# Designing a minibinder against an O-methyltransferase

The target is an O-methyltransferase from Nitrosopumilales.

Target sequence: MNEHILTVIKKLETRSKLEESNQIKVNHDERMLAITEDTGQFYNLFLKAIKAKRILEVGTSVGYSTLWFADAVLDNGGVITTIEQNPSKISMSKANFEEARVEHIIENVQGEAIKILSQISDNIKAEKEKQFDFAFLDADKELNSEYFDLILPMIKVGGIIATDNILYPEKFRPMMEKFVNYVKKIPNVQTFTLDLGNGEQISMRTC

Starting binder sequence: MFSFDFDDNGDLTYEQLEQFFRYLLRRQLYRYNNNDGDDGSDEERRERREEFEQMADFLEHILEAFAANQRQ

All structures and effects of sequence changes are computed predictions, not measurements.

Trial 1. Problem: In the starting binder, our first parent, Phe2 grazes target Asp38, Arg27 forms a salt bridge with target Asp195, and Phe58 nestles among target Phe46, Ile160, Phe192 and Ile202. What do Phe2→Arg, Arg27→Glu and Phe58→Tyr do together? Solution: Predicted affinity is far lower, and no reliable complex emerges. Glu27 may repel the aspartate, and Tyr58 may bury a hydroxyl among hydrophobic groups, but the effects cannot be separated.

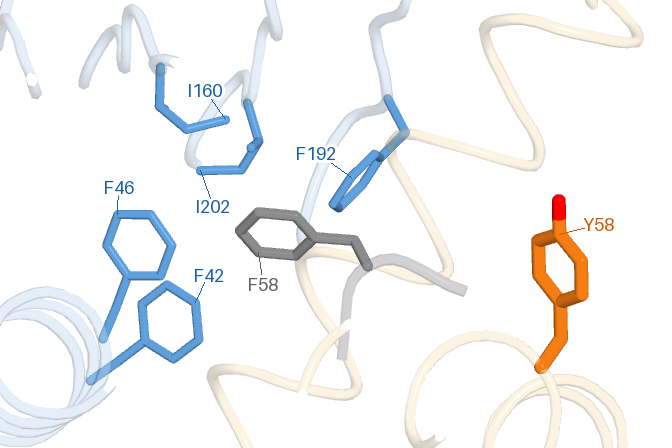
Phe58→Tyr, overlaid on the parent's pose near target Phe46, Ile160, Phe192 and Ile202, with the old side chain gray, the new one orange and target residues blue. In every panel, a dashed line is a polar contact in that particular model; the text counts only contacts that most of the models share.

Trial 2. Problem: Leu59, in the binder's second helix, rests against target Phe42. What follows from Leu59→Pro? Solution: Predicted binding is greatly reduced, and the binder's placement becomes uncertain. Proline lacks a backbone amide hydrogen, so it probably disrupts the helix.

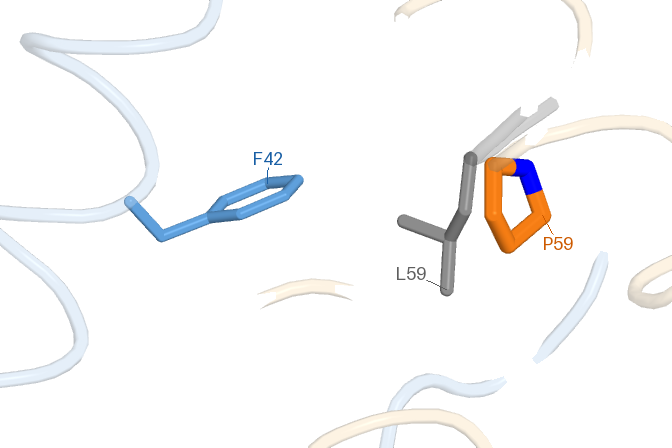
Leu59→Pro beside target Phe42.

Trial 3. Problem: Binder loop residue Leu12 touches target Leu45. How does Leu12→Phe fare? Solution: Predicted binding is essentially unchanged, and the parent stays. The ring meets the same leucine, apparently trading one hydrophobic contact for a similar one.

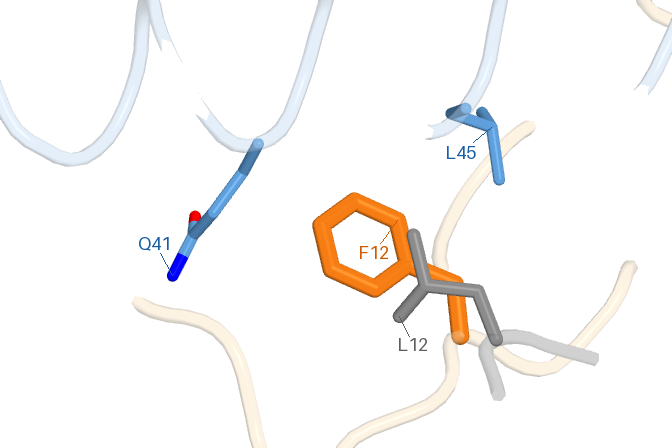
Leu12→Phe with target Gln41 and Leu45.

Trial 4. Problem: On the binder's helices, Leu17, Arg31 and Leu59 contact target Leu45, Asp195 and Phe42, respectively. What comes of Leu17→Ile, Arg31→Tyr and Leu59→Ala? Solution: The variant underperforms badly in silico, with no dependable binding position. Lost charge near the aspartate or lost bulk against the phenylalanine could each contribute.

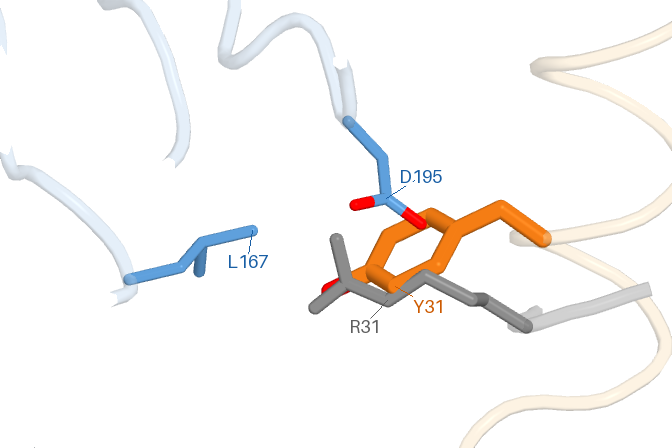
Arg31→Tyr near target Leu167 and Asp195.

Trial 5. Problem: Arg31, in the binder's first helix, lies against target Asp195. What does Arg31→Ile do alone? Solution: Predicted affinity is lower, and the complex is no longer modelled with confidence. A long, positive side chain probably suits this acidic neighbour better than a branched hydrocarbon.

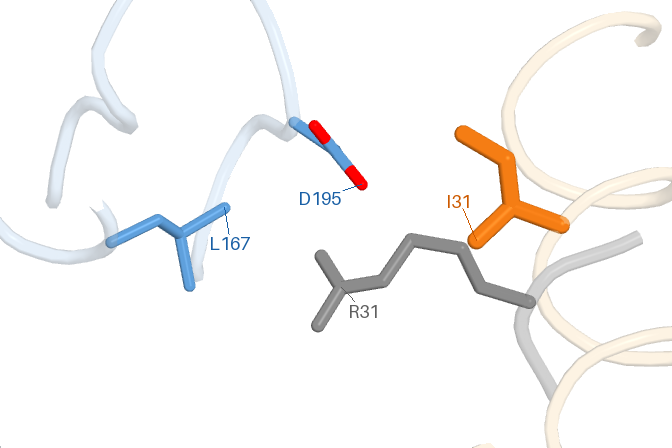
Arg31→Ile near target Leu167 and Asp195.

Trial 6. Problem: Phe4, in the binder's opening loop, leans on target Gln41 and Leu45. What happens with Phe4→Tyr? Solution: Predicted binding is improved, and this becomes the parent. Tyr4 keeps the contact with target Leu45, which binder Phe2 now joins, and binder Phe6 gains a backbone hydrogen bond with target Met1. Binder Leu17, Arg27 and Gln72 lose contacts. The hydroxyl has no evident partner, so the benefit may come from a rearranged loop.

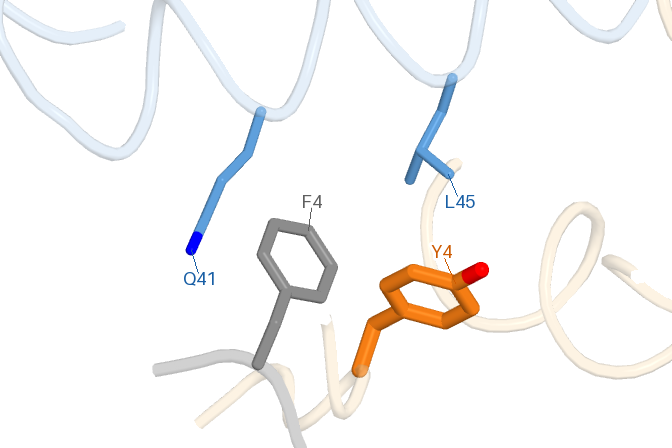
Phe4→Tyr with target Gln41 and Leu45.

Trial 7. Problem: Binder Phe6 touches target Met1, Gln41, Asn44, Leu45 and Trp68. Binder Leu24 meets target Phe42 and Leu196, while binder Asn69 touches target Lys51 and hydrogen-bonds to the backbone of target Ala49. How do Phe6→Tyr, Leu24→Ile and Asn69→Val compare? Solution: The variant is inferior by the score. Tyr6 and Ile24 only brush the target, and Val69 keeps the lysine contact without the hydrogen bond. Looser packing is a plausible cause, though no change is isolated.

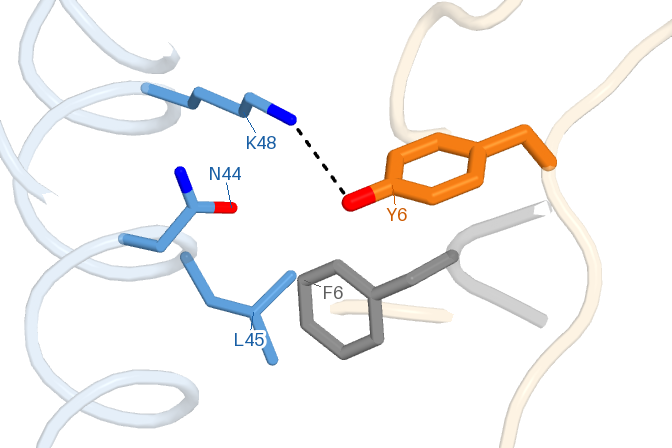
Phe6→Tyr near target Asn44, Leu45 and Lys48, with the parent overlaid on the new pose.

Trial 8. Problem: In the binder's first helix, Phe21 skims target Phe42, while Arg27 touches target Leu196 and hydrogen-bonds to the backbone of target Asp195. What is the effect of Phe21→Met and Arg27→Asn? Solution: Predicted affinity is much lower. Met21 settles against the target ring, but Asn27 scarcely reaches the aspartate, and binder Phe6 loses contacts. The shorter, neutral asparagine is the likelier cause, though this is unproven.

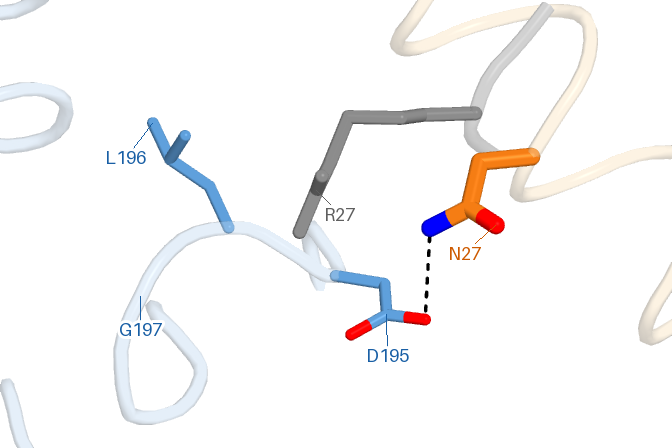
Arg27→Asn beside target Asp195, Leu196 and Gly197.

Trial 9. Problem: In the binder's loop, Phe2 touches target Leu45, and Phe6 sits in the patch around target Met1, Gln41 and Trp68. What do Phe2→Tyr and Phe6→Tyr bring? Solution: Predicted binding is reduced. Tyr6 hydrogen-bonds to target Gln41, but Tyr2 finds no lasting contact, and binder Asp8 loses its backbone bond to target Met1. The new bond apparently does not offset the losses.

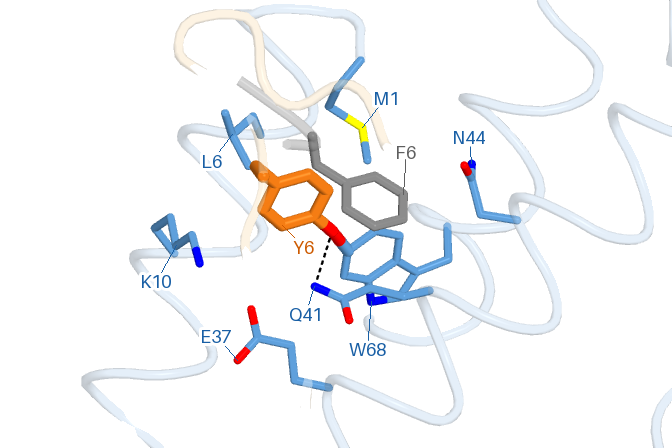
Phe6→Tyr among target residues including Met1, Gln41, Asn44 and Trp68.

Trial 10. Problem: Binder Asp7 touches target Leu6, binder Gln28 hydrogen-bonds to the target backbone at Thr193 and Asp195, and binder Glu47 has no regular partner. What results from Asp7→Leu, Gln28→His and Glu47→Asp? Solution: This combination underperforms in silico. Leu7 reaches target Gln41 and Leu45 as other loop contacts vanish, His28 keeps only the bond to target Thr193, and Asp47 stays unengaged. Histidine may be unable to match glutamine's bridging geometry.

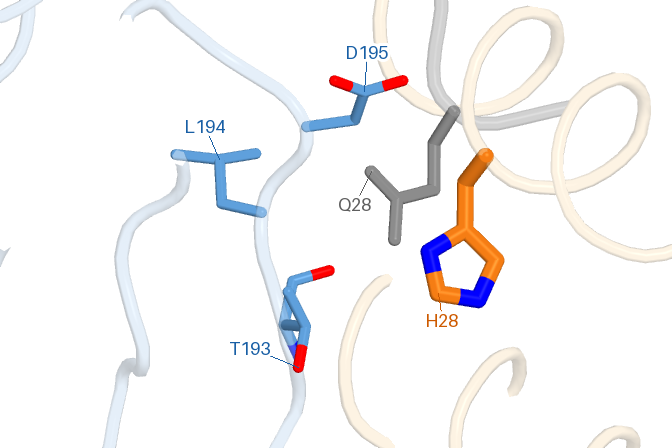
Gln28→His alongside target Thr193, Leu194 and Asp195.

Trial 11. Problem: Binder Asp7 contacts target Leu6, binder Asp8 pairs backbones with target Met1, and binder Arg27 meets target Asp195 and Leu196. How do Asp7→Val, Asp8→Val and Arg27→His fare? Solution: Predicted affinity is lower. Val7 touches target Leu45, and Val8 and His27 preserve their backbone bonds, but binder Tyr4 and Phe6 lose contacts. Either the shifted loop or the missing arginine could be responsible.

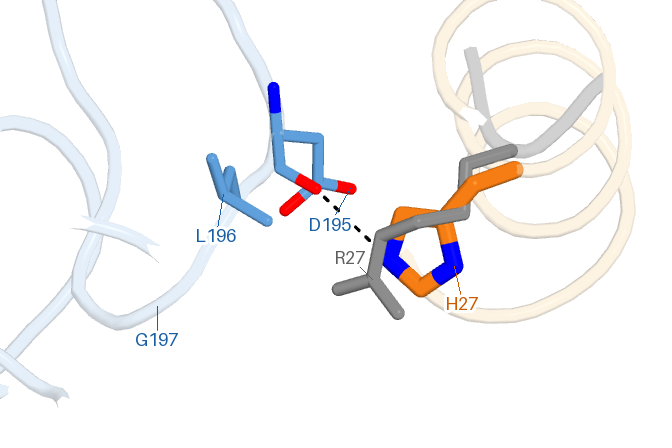
Arg27→His beside target Asp195, Leu196 and Gly197.

Trial 12. Problem: In the binder's second helix, Met55 covers target Phe192 and Leu194, and Phe66 rests on target Ala49. What about Met55→Ile with Phe66→Tyr? Solution: The pair is superior by the score and is carried forward. Ile55 retains only the phenylalanine contact and Tyr66 just grazes the alanine, which does not explain the gain. The binder may sit differently: its Leu17 and Phe21 now engage target Leu45 and Phe42, respectively, while loop contacts reshuffle.

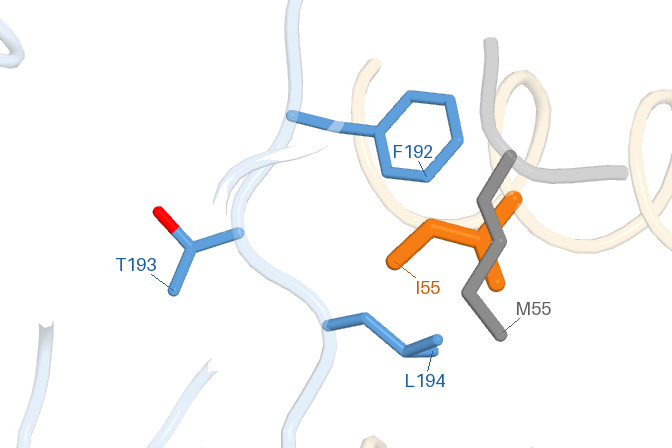
Met55→Ile with target Phe192, Thr193 and Leu194.

Trial 13. Problem: Binder Leu12 touches target Leu45, while binder Glu51 lies on target Phe192 and hydrogen-bonds to the backbone of target Thr193. What follows from Leu12→Trp and Glu51→Phe? Solution: Predicted binding is sharply reduced, leaving no trustworthy arrangement. A phenylalanine side chain cannot make that hydrogen bond, and tryptophan may be too large even where a smaller ring is tolerated.

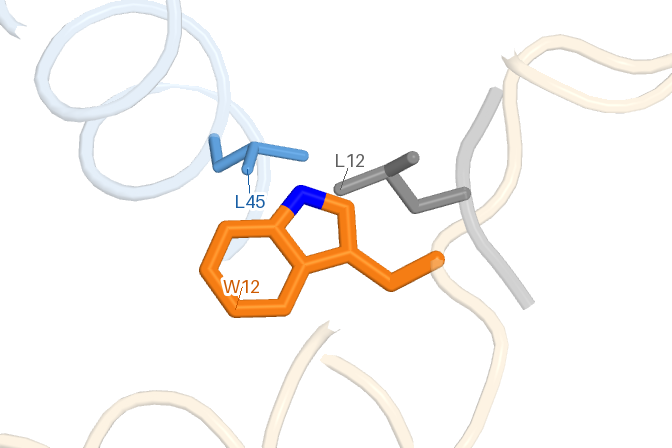
Leu12→Trp near target Leu45, overlaid on the parent's pose.

Trial 14. Problem: Binder Gln28 bridges the target backbone at Thr193 and Asp195, and binder Ala65 faces target Ala49. What do Gln28→Ser and Ala65→Glu do? Solution: The variant underperforms the parent in silico. Glu65 still touches the alanine, but Ser28 has no stable contact, probably because it is too short to reach the backbone.

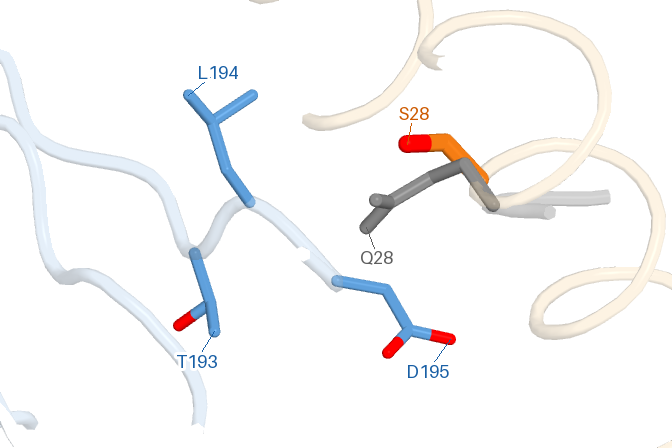
Gln28→Ser alongside target Thr193, Leu194 and Asp195.

Trial 15. Problem: Binder Leu59 contacts target Phe42, while binder Asn69 touches target Lys51 and bonds to the target backbone at Lys48 and Ala49. What happens with Leu59→Pro and Asn69→Ser? Solution: Predicted affinity is far lower, and the binder cannot be placed reliably. Proline alone does the same in trial 2, so we learn little about serine.

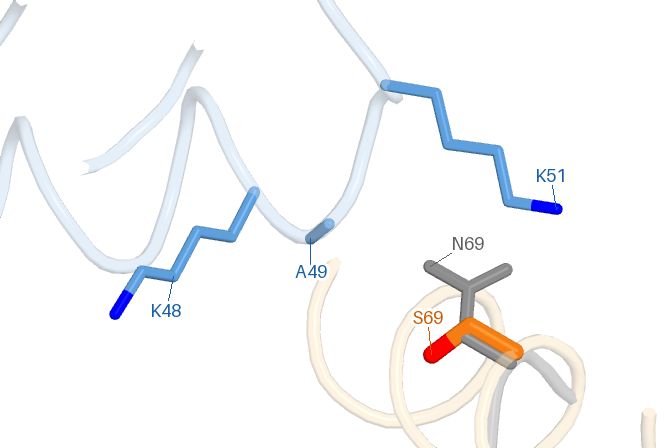
Asn69→Ser near target Lys48, Ala49 and Lys51, overlaid on the parent's pose.

Trial 16. Problem: Binder Leu17 touches target Leu45, binder Gln54 touches target Gln190, and binder Asn69 meets target Lys48, Ala49 and Lys51. How do Leu17→Ala, Gln54→Leu and Asn69→Val compare? Solution: The variant outperforms the parent in silico and replaces it. Ala17 only brushes its partner, Leu54 keeps its contact, and Val69 trades hydrogen bonds for packing against target Ala49, still touching target Lys51. Binder Asp11 gains a bond to the backbone of target Met1. More nonpolar contact along the second helix may help, but Val69 also appears in the unsuccessful trial 7, and no single change can be credited.

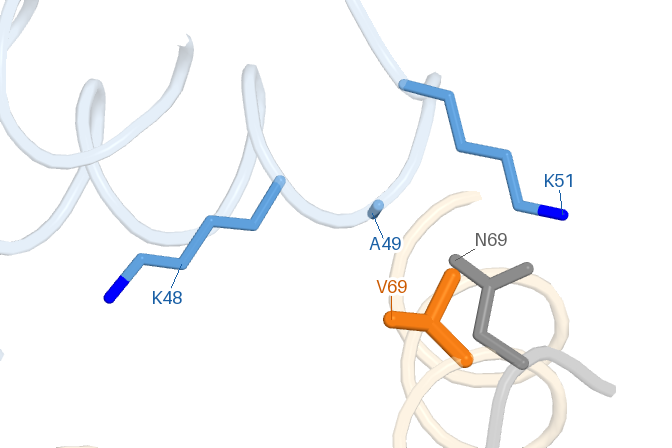
Asn69→Val with target Lys48, Ala49 and Lys51.

The best design comes from trial 16 and carries Phe4→Tyr, Leu17→Ala, Gln54→Leu, Met55→Ile, Phe66→Tyr and Asn69→Val. Its predicted affinity is far higher than the starting binder's, and its interface is modelled with confidence.

Final binder sequence: MFSYDFDDNGDLTYEQAEQFFRYLLRRQLYRYNNNDGDDGSDEERRERREEFELIADFLEHILEAYAAVQRQ

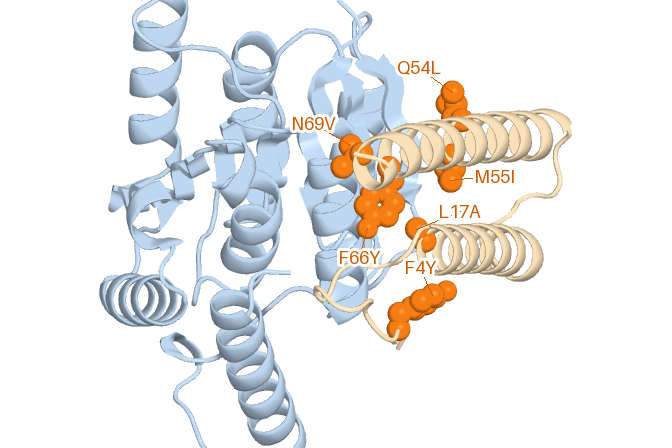
The final complex, with the target pale blue, the binder pale orange and side chains that differ from the start as orange spheres.

The predictions favor a hydrophobic binder face over target Phe42, Leu45, Phe46, Phe192, Leu196 and Ile202. The binder supplies it through aromatic Phe20, Phe21 and Phe58 and aliphatic Leu12, Leu24, Ile55, Leu59 and Ile62. Its Ala65, Tyr66 and Val69 extend the cover to target Ala49.

Along target Thr193 to Asp195, they favor long polar side chains on the binder: Gln28 and Glu51 to reach the backbone, and Arg27 and Arg31 to meet the aspartate. Of these, only Arg31 is tested alone. In the binder's loop, tyrosine is favored at position 4, while both variants with tyrosine at position 6 fall behind.

The clearest things to avoid are proline at binder position 59 and isoleucine in place of Arg31. Combined changes also argue, less directly, against replacing binder Arg27, Gln28 or Glu51, or adding a hydroxyl to Phe58.